How does a protein get a grip on a surface that is part grease and part charge? The site here, on a ParB-like nuclease family protein from Bacillaceae, offered a strand with hydrophobic side chains and exposed backbone groups, a loop carrying threonines and a lysine, and a helix mixing acidic, polar and nonpolar residues. Any partner would have to displace water from this surface and compensate the polar groups it buried.

The target sequence was: MKTLDDIILNRLRQSPPKDCSVVPGSTPVIAFGKFRSAKVATISLNPSYHEFDIVKGERRFHTLESLGITKYEEINETHKNLVLDYCERYFERPGIVYSDWFDRIADFLKKSTGYDYYDGTACHLDLSQWATLDVWGKLSSNQKKALISSSDLELLGEIIKNGQIHTLFLNGKTTSKEIFKYLNIKPQKILLRPTTKAEKTKYKVEGYVAQTDRILEMKIGRTINLIGWNTYLKYAGKDTIEILSQWVGQEIQIFKSQK

The binder was a nanobody, which began as: QVQLVESGGGLVQPGGRLRLSCAASGFTDNDILSQWYRQSPGTERELVAAIDSDGTDIDYGDSVKGRFTISRDNAKTTVYLEMNSLKPEDTATYYCSAVHKYILYWGRGTQVTVSS

Predicted starting complex, target first:
Amino acid sequence: MKTLDDIILNRLRQSPPKDCSVVPGSTPVIAFGKFRSAKVATISLNPSYHEFDIVKGERRFHTLESLGITKYEEINETHKNLVLDYCERYFERPGIVYSDWFDRIADFLKKSTGYDYYDGTACHLDLSQWATLDVWGKLSSNQKKALISSSDLELLGEIIKNGQIHTLFLNGKTTSKEIFKYLNIKPQKILLRPTTKAEKTKYKVEGYVAQTDRILEMKIGRTINLIGWNTYLKYAGKDTIEILSQWVGQEIQIFKSQK
Amino acid sequence: QVQLVESGGGLVQPGGRLRLSCAASGFTDNDILSQWYRQSPGTERELVAAIDSDGTDIDYGDSVKGRFTISRDNAKTTVYLEMNSLKPEDTATYYCSAVHKYILYWGRGTQVTVSS
């Protein structure tokens, strides 16, 4: 029986798929934050290439170069511990965090649920642990298939199975639909606000809800809640944020009452 | 206390018609997004129809467009679903739903069975 740490080491030792725009020398991003103890996670498609920028002389995540090696097969237990230290302490270094992405979501999660990246009750995960130079939307279908490998999905499932996460949050219509598609989950759609003719720029607000006991073929051993929405929070107006935060809080309460 | 009570469900033959009603009480005003959802055993709950507070913004699920009509009577605080040309695939529990002041509410549901 492999431990989660054994699975992480084996995952780290795998080279990236060729011709998939993977950031050269990057290590797979196992998680953002305290994934072993977090109660909830946001989930997206893959890490931003900005996560491998150098910020004031510091790295957000280790590379082969920063580990002093040239091949993924050289990754050992010491290297794994260094990689995981940066992953787990990601939100303990606020000057390093990619705040353009995380701050708006953190504010929303705290308002709607009380969970927070910065206190370790929330973390962030991705379907693919590889950061790419091209944004996800510009990748071909074959590149996306290669980037979301069986190893990526196995690691995601093992993190959830061995952790405390009860809810996955999906930010935005495209991200939600792609994640549900890759996980073979059909969500319920909930209309929260219709498109209004009187205010020509107001778009409808929809929520997505699903529950699962597995990540594809891997049984988790408990029910996991999935909550997504059709609006990318970075661009959402105040009314949309209020609607979504009330609804997300309501859905969390419904799920927790089912114990 | 907010309450949504559905009525009008039952057994009907294919090609038949039914009218569902959802009586609402306990809301502080009529600024309500009113909706009908349905769910068959083993499937996800799906939107059937929605109507805004003044009746100008109406939405239908693709599978019911042209056959179902949602309407509202604000004086009675009641929302209706007129179901025509019913098919066996329309067999489901139908739920009234409302969004009021950012809160989503559900009724208990009423059964519609379309069978020979």

Every structure and binding outcome here came from computation, and none was measured in an experiment.

In the starting model, the nanobody's Q35 and Y37 hydrogen-bonded to the backbone of target L191 on the strand, while its CDR3 loop reached the helix. A script chose the mutations, making each on the best design so far, which we will call the working design. Throughout, residues numbered 186 and above are the target's, and lower numbers are the binder's.

## Step 1: D57->G

If D57->G were made, the prediction said, binding would probably be untouched. This CDR2 aspartate only grazed T195 and T196 in the target's loop, and glycine did the same. The acidic side chain apparently offered little net benefit, and the starting sequence remained the working design.

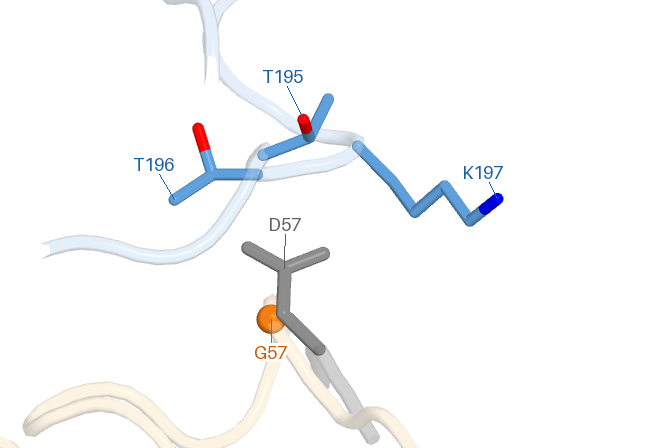
D57->G near target T195, T196 and K197, with the old side chain in gray, the new residue in orange and target residues in blue. Only one of the repeated predictions is pictured each time, with dashes for its possible hydrogen bonds; the description keeps to bonds found in a majority of the models.

## Step 2: L104->G

The L104->G variant was predicted to bind worse. In CDR3, leucine had rested against target I190 and W247 while its backbone hydrogen-bonded to Q250. With glycine, the binder could not be placed reliably. Lost hydrophobic contact and a looser loop were both plausible causes, and leucine stayed.

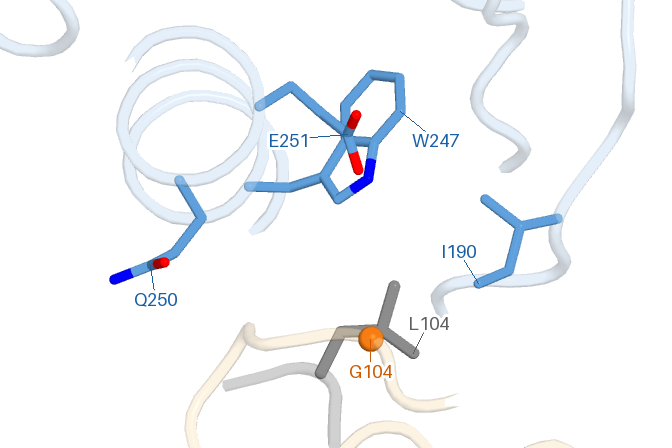
L104->G with target I190, W247, Q250 and E251.

## Step 3: D57->N

D57->N was evaluated next, and was predicted to bind more strongly than the working design. Like aspartate, asparagine brushed target T195 and T196, and it also just reached K197. Such faint contacts did not explain the gain, nor did charge removal alone, since glycine had also removed the charge. N57 was carried forward.

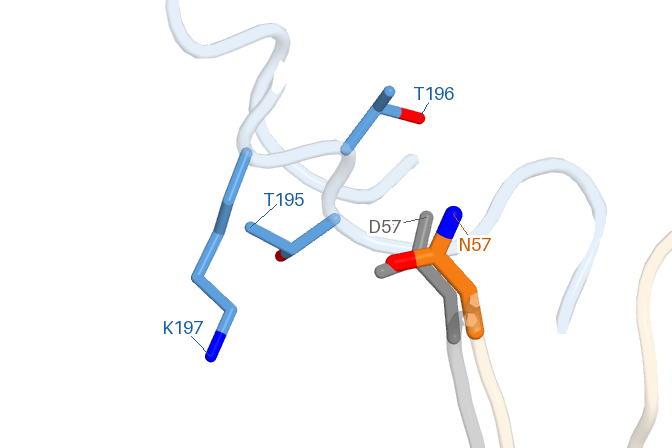
D57->N beside target T195, T196 and K197.

## Step 4: Y102->K

With Y102->K, binding was expected to stay about the same. This CDR3 tyrosine lay along the target helix, contacting E242, I243 and Q246 and hydrogen-bonding to D239. Lysine lay against the same stretch and formed a salt bridge with D239. Its long carbon chain and charged tip seemed to stand in for the ring and hydroxyl, but the working design kept tyrosine.

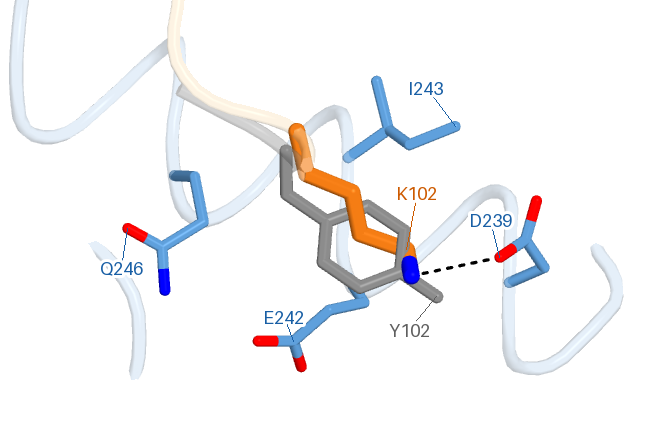
Y102->K with target D239, E242, I243 and Q246.

## Step 5: Y102->P

The Y102->P variant was predicted to bind far worse, and was dropped. Tyrosine's hold on the target helix gave way to an uncertain binding mode. Proline has no polar tip to offer D239 and restricts the backbone, so it may have distorted CDR3 as well.

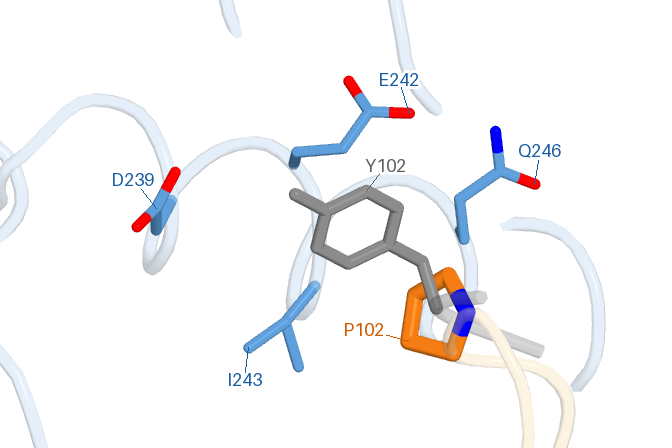
Y102->P beside target D239, E242, I243 and Q246.

## Step 6: L33->V

On evaluation, L33->V gave far weaker predicted binding than the working design. This CDR1 leucine had leaned on target P194, whereas the valine variant yielded no trustworthy arrangement. Valine is also hydrophobic, but it is shorter and branches next to the backbone, so it may have lacked the reach. Leucine was retained.

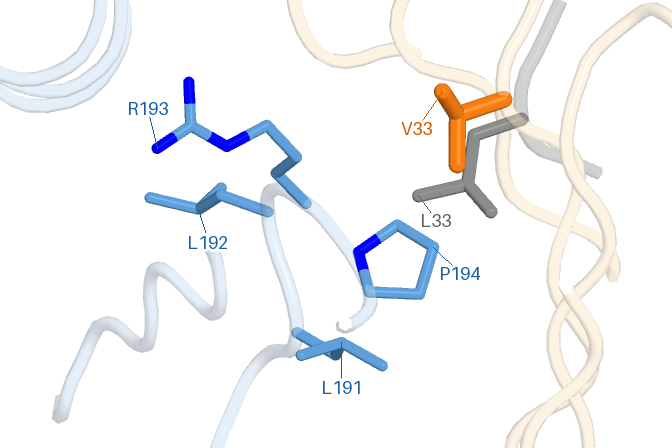
L33->V with target L191, L192, R193 and P194.

## Step 7: L104->N

Making L104->N would probably compromise binding severely. In the working design, leucine's only clear contact was now its backbone hydrogen bond to target Q250. Asparagine could in principle keep that bond, yet the complex became uncertain. This suggested that the nonpolar side chain mattered too, and the mutation was discarded.

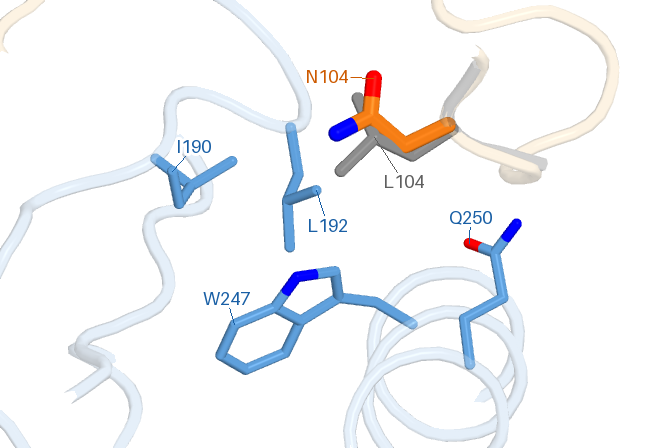
L104->N laid onto the earlier design's pose, with target I190, L192, W247 and Q250.

## Step 8: Y102->W

The Y102->W variant bound worse in the model. Tryptophan still covered target E242, I243 and Q246, but lost tyrosine's hydrogen bond and packing with D239. Elsewhere, binder N57 settled against T196. Neither that nor the larger ring appeared to make up for losing D239, so tyrosine stayed.

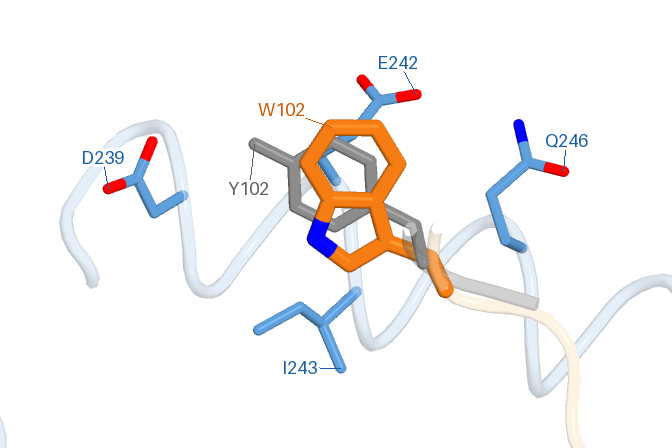
Y102->W alongside target D239, E242, I243 and Q246.

## Step 9: V99->T

V99->T came next, with computed binding far weaker than the working design's. This CDR3 valine made only glancing contact with target L191 and L192, yet threonine left the binder without a dependable placement. The two are similar in shape, so the likely cost was a hydroxyl where a methyl had been, in nonpolar surroundings. Valine was kept.

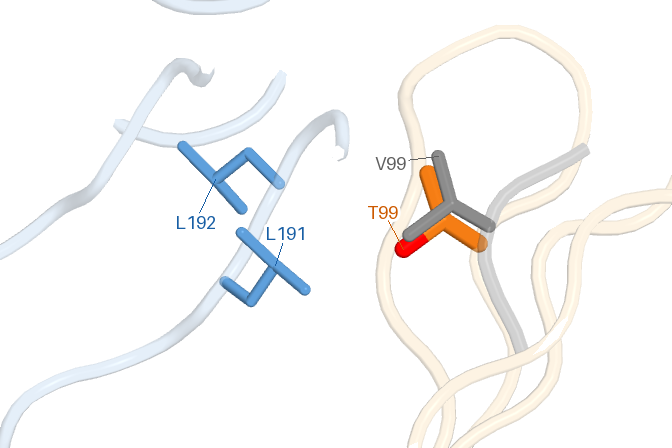
V99->T with target L191 and L192.

## Step 10: L104->F

If L104->F were made, binding would probably suffer. Leucine's backbone had bonded to target Q250, but with phenylalanine no contacts could be assigned with confidence. Hydrophobicity alone seemed insufficient, perhaps because a rigid ring fitted less well than a branched chain. The working design was unchanged.

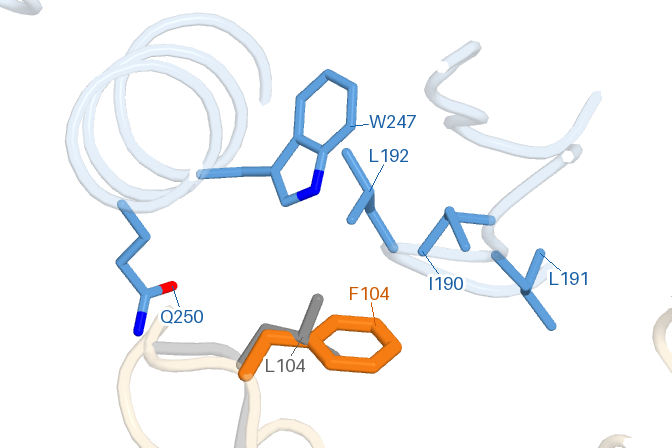
L104->F among target I190, L191, L192, W247 and Q250.

## Step 11: Y102->R

The Y102->R variant was expected to bind worse, and was set aside. Where tyrosine had engaged target D239 and its helix neighbors, arginine produced no convincing complex. Lysine had been tolerated, so positive charge was unlikely to be the whole problem. The contacts did not explain the difference.

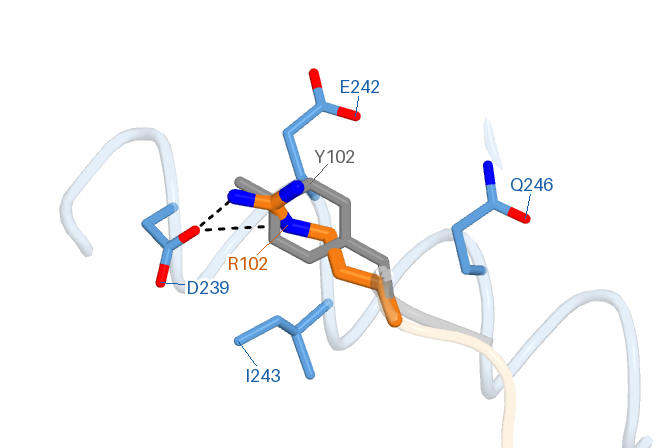
Y102->R with target D239, E242, I243 and Q246.

## Step 12: L33->F

When L33->F was evaluated, it was predicted to bind far more strongly than the working design. Leucine had been resting on target P194 alone, while phenylalanine spread across L191, L192, R193 and P194. The broad ring probably buried more of the strand's nonpolar surface, a reading consistent with the loss on shortening to valine. F33 joined N57 in the working design.

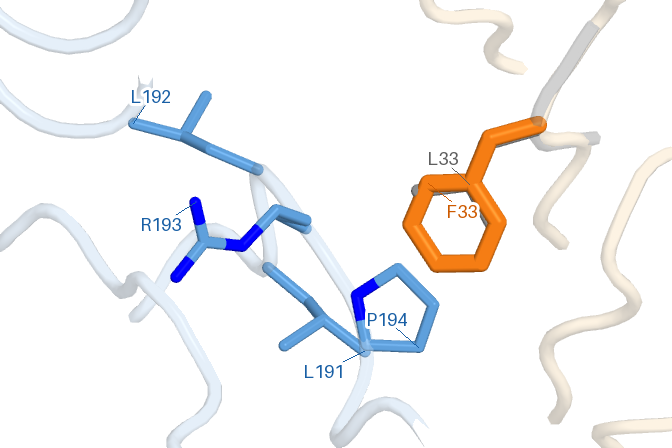
L33->F beside target L191, L192, R193 and P194.

## Step 13: L104->Y

With L104->Y, binding would probably be badly compromised. Leucine had maintained its backbone bond to target Q250, but the tyrosine variant had no well-defined position on the target. It may have combined phenylalanine's awkward bulk with the cost of burying a hydroxyl. Leucine remained.

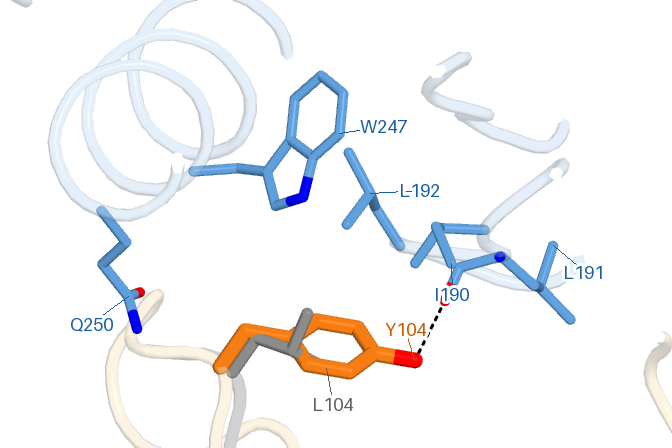
L104->Y with target I190, L191, L192, W247 and Q250.

## Step 14: Y102->S

The Y102->S variant was modelled as binding worse, and was not kept. Tyrosine by now contacted target D239, E242 and I243, while serine met only I243. Both carry a hydroxyl, but serine was presumably too short to deliver it to D239.

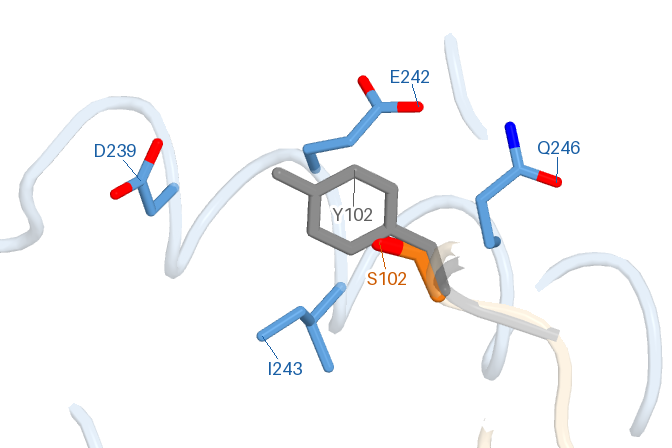
Y102->S near target D239, E242, I243 and Q246.

## Step 15: L104->R

Evaluation of L104->R predicted far weaker binding than the working design's. Arginine preserved the backbone bond to target Q250, lay against I190 and hydrogen-bonded to the L191 backbone. Elsewhere, binder L47 met L191 and N57 bonded to the K197 backbone, but Y102 lost its packing against D239, and I103 its packing against Q246.

New contacts, then, did not guarantee a better design. A charge near hydrophobic residues and a loosened hold on the helix may have outweighed them, and the mutation was rejected.

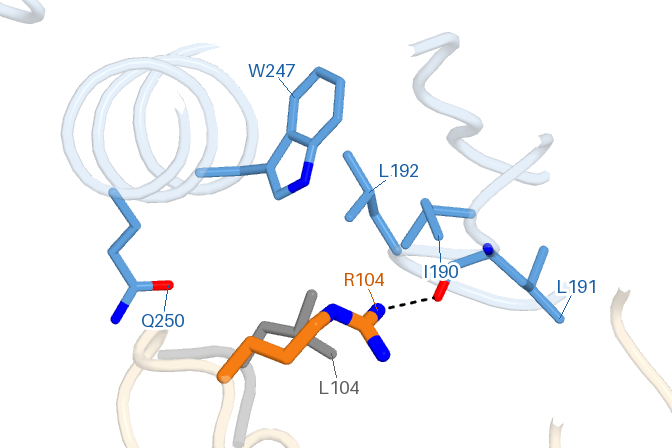
L104->R among target I190, L191, L192, W247 and Q250.

## Step 16: A50->Y

If A50->Y were made, binding would probably improve. This CDR2 alanine scarcely reached target L191, whereas tyrosine pressed against both L191 and P194. Its ring likely filled spare room over the same nonpolar patch that binder F33 covered. Y50 entered the working design.

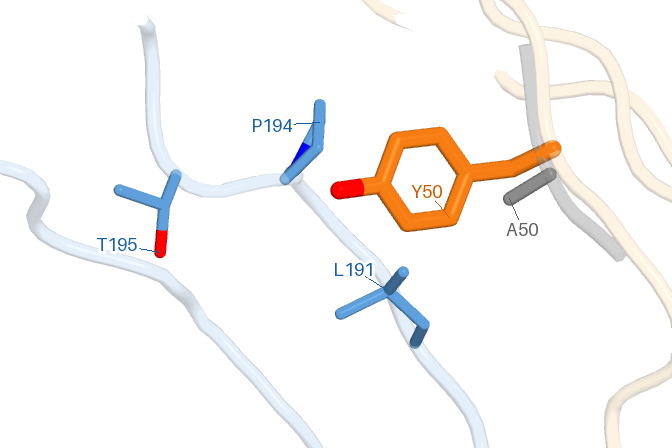
A50->Y with target L191, P194 and T195.

## Step 17: N57->Y

The N57->Y variant was predicted to bind worse. In the working design, asparagine now hydrogen-bonded to the backbone of target T195, and tyrosine exchanged that bond for packing against T196 and K197. This polar loop seemed better served by a small amide than by a large ring, so asparagine stayed.

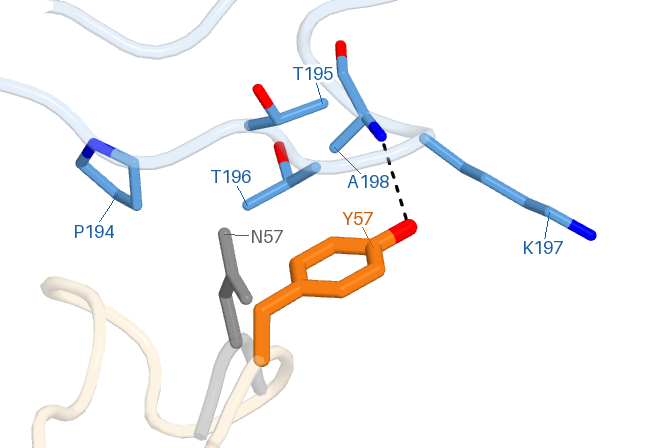
N57->Y beside target P194, T195, T196, K197 and A198.

## What this target wanted

The best design overall carried L33->F, A50->Y and D57->N. Its interface was modelled with confidence, and it was predicted to bind far better than the starting nanobody.

Its sequence was: QVQLVESGGGLVQPGGRLRLSCAASGFTDNDIFSQWYRQSPGTERELVAYIDSDGTNIDYGDSVKGRFTISRDNAKTTVYLEMNSLKPEDTATYYCSAVHKYILYWGRGTQVTVSS

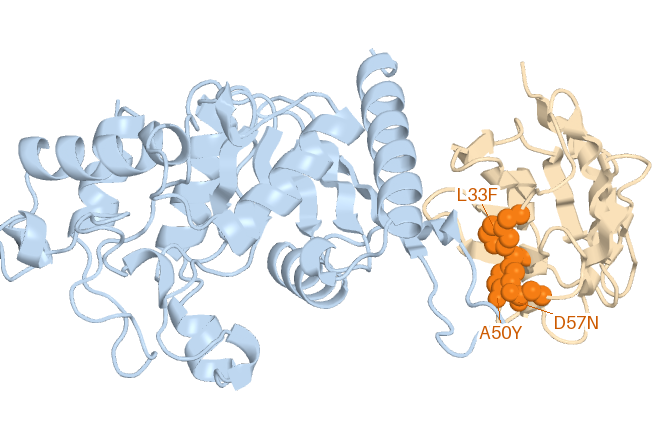
The whole final complex, with the target in pale blue, the binder in pale orange and side chains that differ from the start as orange spheres.

The predictions favored broad nonpolar cover over target L191 to P194, supplied by aromatic rings at binder positions 33 and 50 and by valine at 99. Alongside these, binder Q35 and Y37 bonded to the strand's backbone, Y37 and W106 covered I190, and E44 met K186 and Q188, although those positions were never varied.

At the target's loop, they favored a small, neutral hydrogen-bonding side chain at binder position 57. At the helix, position 102 did best when it both lay along the surface and bonded to D239, as tyrosine and lysine did. At 104, whose backbone bonded to Q250, leucine beat every replacement tried, suggesting a need for a medium-sized aliphatic chain.

What the predictions argued against was shortening position 33, adding polarity at 99, putting a bulky ring at 57, using proline, serine, tryptophan or arginine at 102, and replacing leucine at 104, above all with a polar or charged side chain.